Designing a minibinder against archaeal Alba

How do you cover a protein surface where oily side chains lie right beside polar and charged ones? That was the problem posed by Alba, a DNA/RNA-binding protein from Archaea. Its largely helical site mixed leucine, methionine and phenylalanine with histidine, arginine, lysine and glutamate.

The target sequence: MGAKKDNNLYIGKRSTHSYVLAAMMVLNEHDTCVIKARGRAISHAVDVAEVLRNRFMKNLKVADIQIGTEVLTGRNGKETNVPFIEITVGKDS

The starting minibinder, of 84 residues: DPYVFEIKVGPINLEKFVRVVREEPGVTDVKAVRESENIVVVTFRYRGKFFAVLFRRDGGVSAKVAGEEDFRDWVRRLLERARQ

A model of the two together, with the target as the first chain:
């Protein structure tokens, strides 16, 4: 198992620079990277995209931004509305 | 992320690390990017595989690495050759 198989990057609790490094791995293997986050991690996903684009890959463009709300069902059966974002970044062709 | 890991190696001389990486047989496309006053990332390729190594100037004894984990020991050896 050498390279990443898909172009998704899921943002969680690791540092911004950890995700920036991971995104660079994705973009090395794919033309685009989809930075995905839910809830409180959304602000972090924007930080990752901006640091990546402004500091490391200046020809990187934001190709698409999708936002929405997912309904998640907990173990007790309660439904929770959770916002999400998907930021697609790509290298200039 | 399974491709980002840390290596504890002690204080690293950045200029020496860049030189070690550039001189390593099979390594290509070496670039160093200063992200801030305290953070530098060195990127390169080895055997067609991409690597990124992040250094913090504020005294960390570890480096954060993006790359295939099977190459952890190889990256560690490069870092050790660049110790201060």

Every structure here was predicted, and every effect on binding was judged from a modelled interface rather than measured. Each variant was made from the best design so far, which we'll call the template.

1. The first mutation was glycine 67 to alanine, in a binder loop that only grazed the target's Met25. The result was a predicted gain, and this variant became the template. Alanine also just brushed Met25, so direct contact explained little. Since it allows fewer backbone conformations than glycine, it may have steadied the loop.

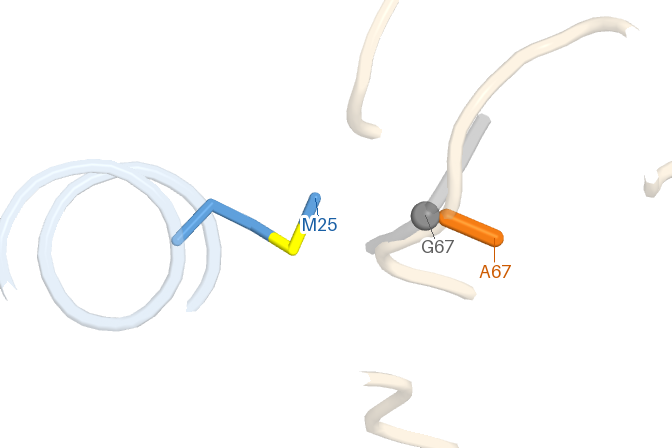
Glycine 67 to alanine near target Met25, with the old side chain in gray, the new one in orange and target residues in blue. Here and below, any dashes link polar atoms that lie close in one sampled model; the text counts only contacts that most of the models share.

2. On the binder's fourth strand, leucine 54 to glutamate replaced a side chain that rested against the target's His17. The modelled interaction got much weaker, and leucine stayed. Glutamate kept that contact and even added a hydrogen bond to His17, but packing shifted elsewhere. The bond probably could not repay the cost of pulling a charge out of water so near the target's Leu21.

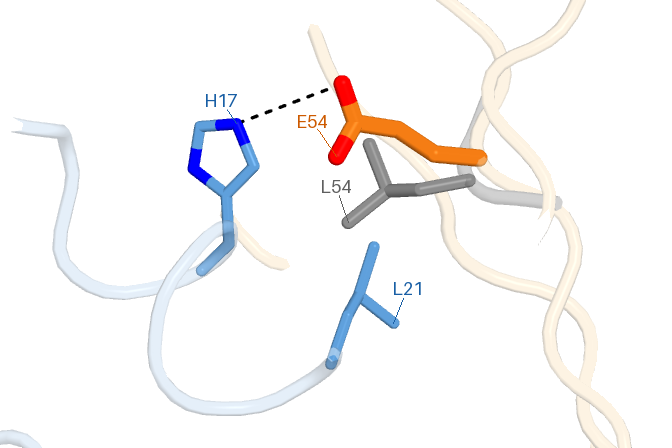
Leucine 54 to glutamate, with target His17 and Leu21.

3. Aspartate 1 to tyrosine changed the binder's first residue, which lightly touched Alba's Leu9, Arg14 and Ala22. Predicted binding was essentially unchanged, so the template stood. The ring packed against all three, plus the target's Ser18 and Tyr19. Perhaps pinning down a mobile chain end cost about as much as those contacts offered.

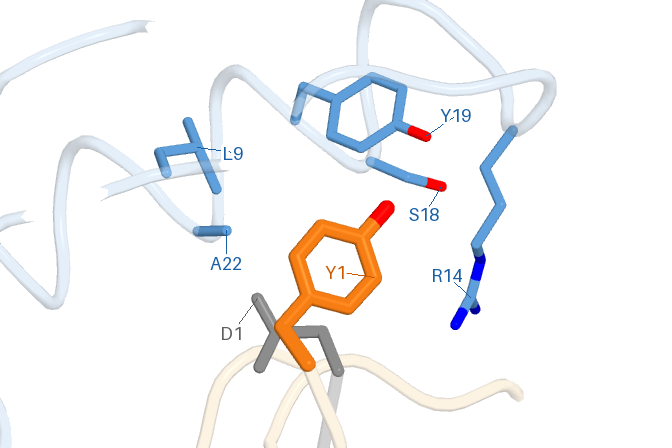
Aspartate 1 to tyrosine, with target Leu9, Arg14, Ser18, Tyr19 and Ala22.

4. The next variant combined aspartate 1 to asparagine, glutamate 35 to aspartate and alanine 52 to tyrosine. Binder Asp1 had only its light contacts, and Ala52, on strand four, skimmed target Leu21. Binder Glu35, in a loop, packed against Alba's His17, Arg55 and Phe56, with hydrogen bonds to the first two and a salt bridge to Arg55. The combination was computed to be unfavorable and was dropped. Asn1 reached target Leu9 and Tyr10, and Tyr52 met target Met24 and Met25, while the shorter Asp35 lost His17. That loss may have mattered, but no single mutation could be blamed.

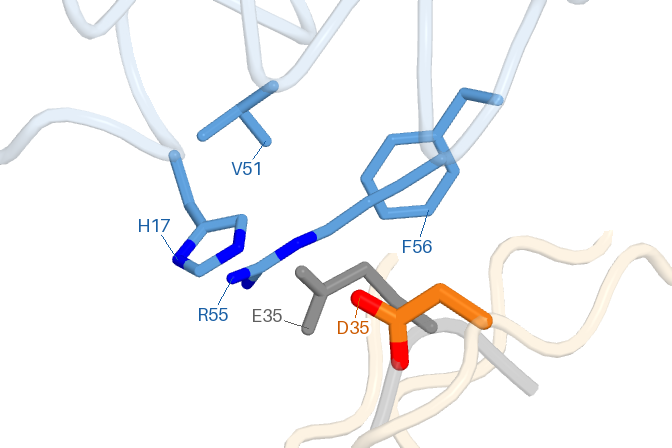
Glutamate 35 to aspartate, with target His17, Val51, Arg55 and Phe56.

5. Alanine 67 to serine added a hydroxyl to the loop residue that brushed Alba's Met25. A large predicted loss followed, and alanine was retained. Serine found no lasting contact, while binder Tyr3 came off target Met25 and binder Val4 off target Leu21. A polar group here may have disturbed how the loop seated its neighbours.

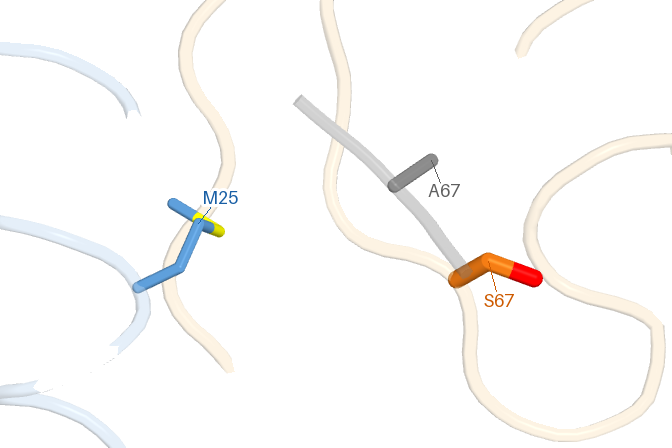
Alanine 67 to serine, with target Met25.

6. Next door, on strand five, alanine 66 to glutamate altered a residue nestled against the target's Leu21 and Met25. This was computed to be strongly unfavorable and was discarded. The binder could no longer be placed reliably, leaving no new contacts to read. Most likely, a long, charged side chain did not suit a snug, oily spot.

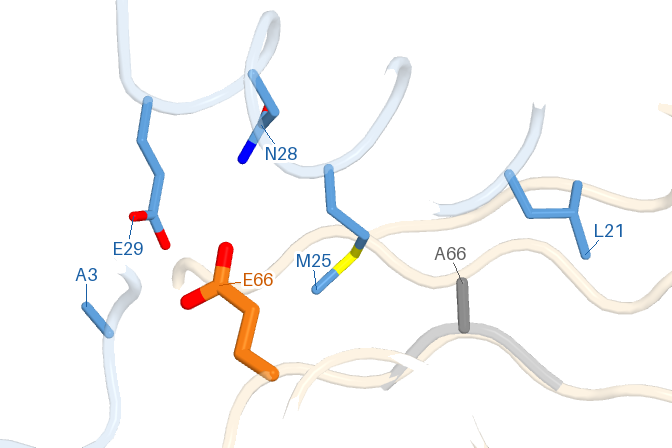
Alanine 66 to glutamate, overlaid on the template's pose, with target Ala3, Leu21, Met25, Asn28 and Glu29.

7. Lysine 31 to glutamate reversed a charge on strand two, at a binder position with no consistent target contact. The modelled interaction got weaker, so lysine remained. Glutamate made no consistent contact either, and the contacts did not explain the result.

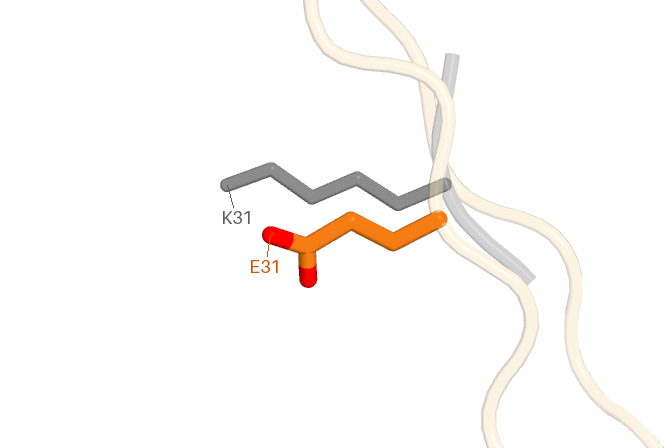
Lysine 31 to glutamate, with no target residue near enough to draw.

8. On strand three, isoleucine 39 to glutamate replaced a branched side chain that leaned on Alba's His17. The predicted loss was large, and the template was kept. No dependable pose emerged for this variant. One plausible reading is that the histidine ring was better served by a nonpolar neighbour than by a carboxylate.

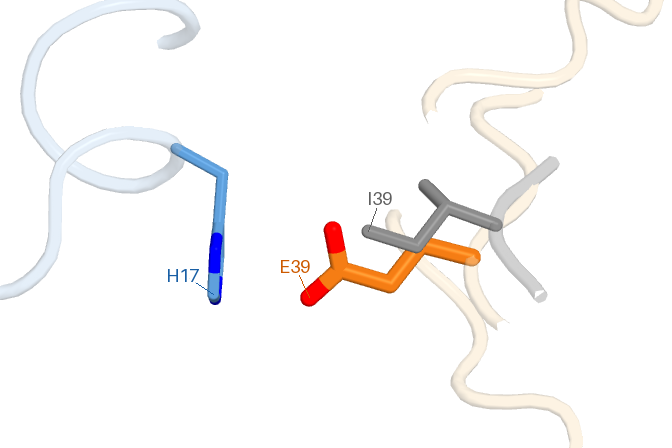
Isoleucine 39 to glutamate, with target His17.

9. Glutamate 35 to proline changed the loop residue that touched target His17, Arg55 and Phe56 and made polar bonds to the first two. The modelled interaction got stronger, and proline entered the template. It gave up His17 and the salt bridge but still packed against Arg55 and Phe56. Meanwhile, binder Leu54 gained target Leu21 and Phe56, and binder Lys64 reached His17. The rigid ring may have helped the sheet settle against Alba.

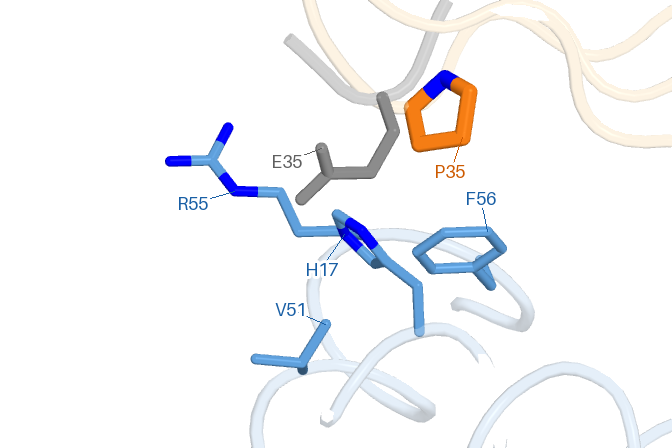
Glutamate 35 to proline, with target His17, Val51, Arg55 and Phe56.

10. In the binder's opening loop, tyrosine 3 to aspartate replaced a ring lying against Alba's Met1, Lys4 and Met25. The mutation was computed to be favorable and was carried forward. Aspartate held on to Met25 and formed a salt bridge with target Lys5. An acid probably suited this lysine-bearing edge, where it could pair up while staying partly in water.

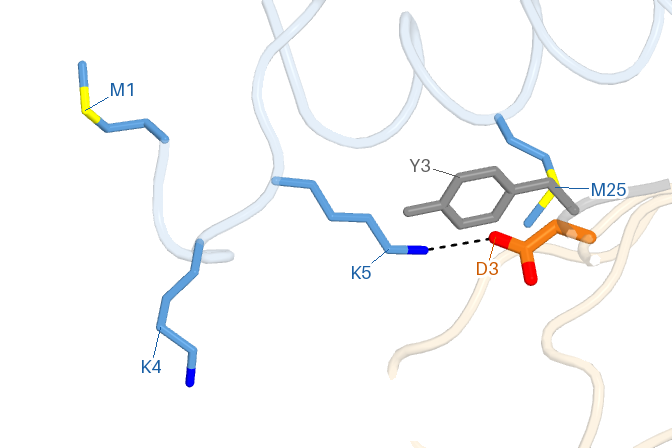
Tyrosine 3 to aspartate, with target Met1, Lys4, Lys5 and Met25.

11. Aspartate 1 to glutamate, leucine 54 to histidine and glutamate 68 to phenylalanine came together. Binder Asp1 had a backbone hydrogen bond to target Arg14, Leu54 touched target His17, Leu21 and Phe56, and the loop residue Glu68 sat near Alba's like-charged Glu29. The set brought a large predicted loss and was left behind. Neither Glu1 nor Phe68 held a contact, and His54 kept only Leu21. Poorer packing at position 54 was a likely contributor, though this variant did not isolate it.

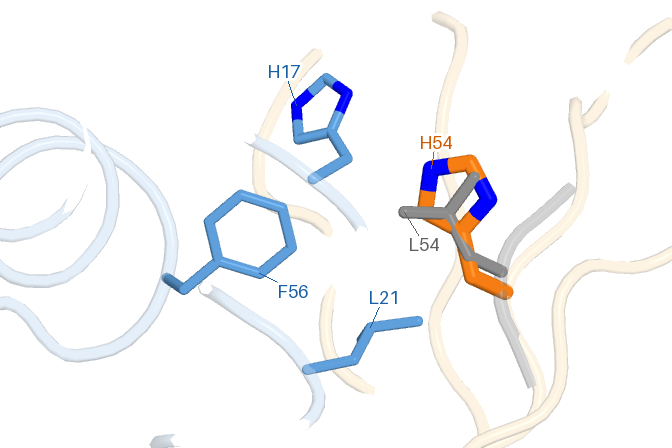
Leucine 54 to histidine, with target His17, Leu21 and Phe56.

12. Proline 35 to glutamate put the original residue back where proline lay against the target's Arg55 and Phe56. The modelled interaction weakened, and proline kept its place. Glutamate touched the same pair, but the packing that binder Leu54 and Lys64 had gained in variant 9 disappeared. This supported the idea that proline worked by positioning other residues.

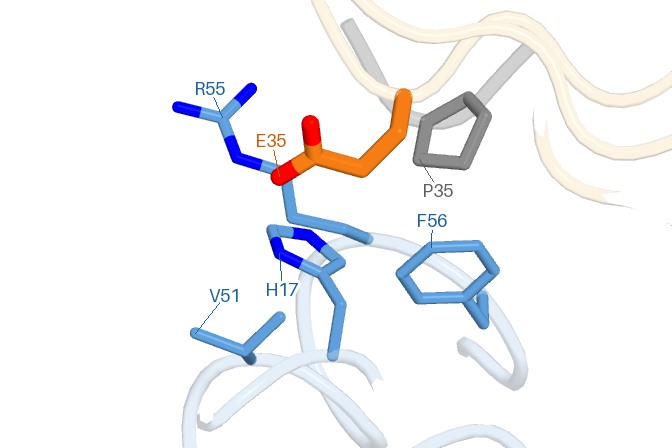
Proline 35 to glutamate, with target His17, Val51, Arg55 and Phe56.

13. Arginine 56 to asparagine removed a charge from binder strand four, at a position without a stable target contact. The computed effect was neutral, and the mutation was not adopted. Asparagine did not engage Alba either, consistent with a position outside the interface.

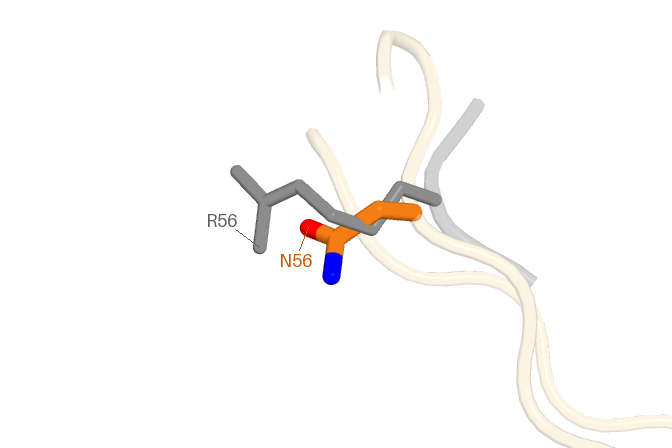
Arginine 56 to asparagine, with no target residue close enough to show.

14. Alanine 66 to aspartate put a short acid in place of the binder methyl group facing target Leu21 and Met25. The modelled interaction got far weaker, so alanine stayed. As with glutamate, there was no trustworthy pose. Shortening the acid had not helped, suggesting that buried charge was a problem, although both acids are also bulkier than alanine.

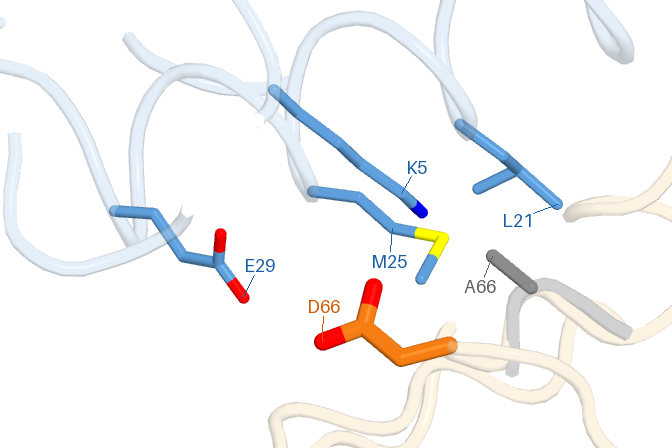
Alanine 66 to aspartate, overlaid on the template's pose, with target Lys5, Leu21, Met25 and Glu29.

15. Three strands changed at once, with valine 33 to isoleucine, isoleucine 39 to valine and lysine 64 to leucine. Binder Val33 grazed target Arg55 and Phe56, and Ile39 leaned on target His17. Lys64 lay across Alba's His17, Ser18 and Leu21, hydrogen bonding to the serine. Together they gave a predicted gain, and all three joined the template. Ile33 and Val39 made only glancing contacts, while Leu64 kept lysine's packing partners without the hydrogen bond. Nonpolar cover for Leu21 may have helped, but the credit belonged to the set.

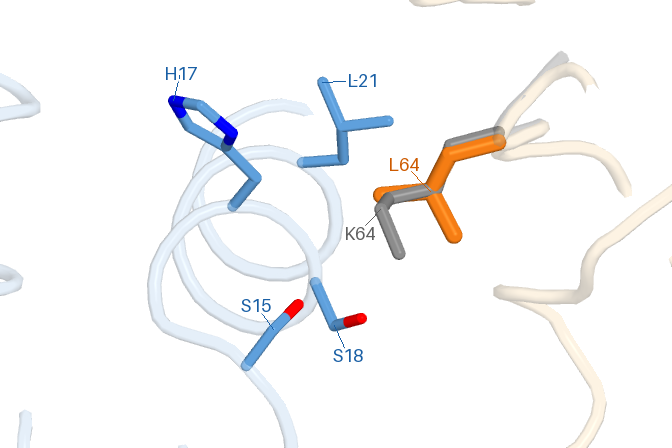
Lysine 64 to leucine, with target Ser15, His17, Ser18 and Leu21.

16. Another variant joined phenylalanine 5 to leucine, leucine 54 to glutamine and glutamate 68 to tryptophan. Binder Phe5, on strand one, just reached target Arg14, Leu54 covered target His17, Leu21 and Phe56, and Glu68 still lay near Alba's Glu29. The trio was computed to be highly unfavorable and was set aside. Trp68 packed against target Met25 and Glu29, but Leu5 lost touch and Gln54 retained only Leu21. Polarity at position 54 was again a suspect, though the other mutations could have contributed.

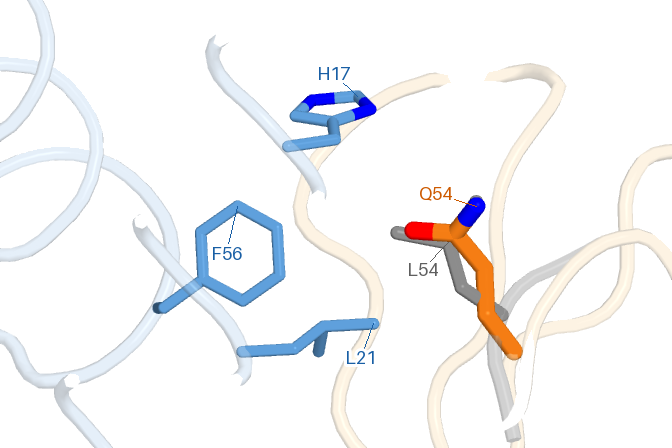
Leucine 54 to glutamine, with target His17, Leu21 and Phe56.

The best design overall was variant 15, with a confidently modelled interface and a large predicted gain over the start. Its new residues were Asp3, Ile33, Pro35, Val39, Leu64 and Ala67.

Its sequence: DPDVFEIKVGPINLEKFVRVVREEPGVTDVKAIRPSENVVVVTFRYRGKFFAVLFRRDGGVSALVAAEEDFRDWVRRLLERARQ

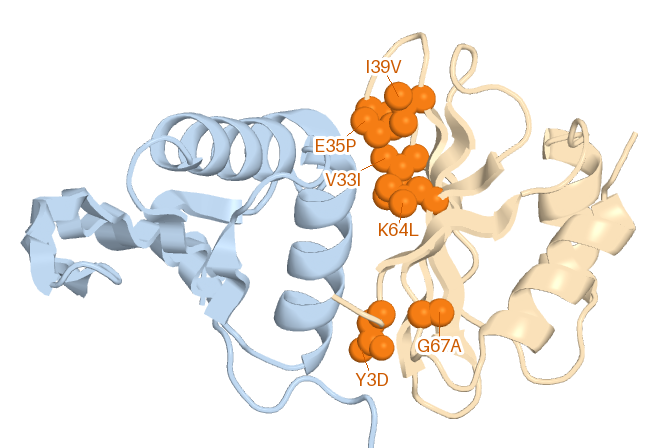
The whole final complex, with the target in pale blue, the binder in pale orange and side chains that differ from the start as orange spheres.

So what did Alba want from a binder? The predictions favored a nonpolar sheet laid across its helices. Binder Val4, Leu54, Leu64 and Ala66 surrounded target Leu21, with both leucines also covering His17. Binder Phe50 lay over target Met24 and Met25, and binder Val41 and Leu54 met target Phe56. In the binder's loops, the predictions preferred proline at 35, against Alba's Arg55 and Phe56, and alanine over glycine or serine at 67. Polar contacts suited the rim, where binder Arg45 hydrogen bonded to target Asn28, and Asp1 and Val4 made backbone hydrogen bonds to target Arg14. Aspartate was also favored at binder position 3, although its salt bridge did not appear in the final model.

The things to avoid, by these predictions, were acids at binder positions 39, 54 and 66, and probably other polar residues at 54. Extra contacts alone did not ensure a predicted gain. The models favored side chains that preserved the nonpolar packing at the centre and left charge at the edges.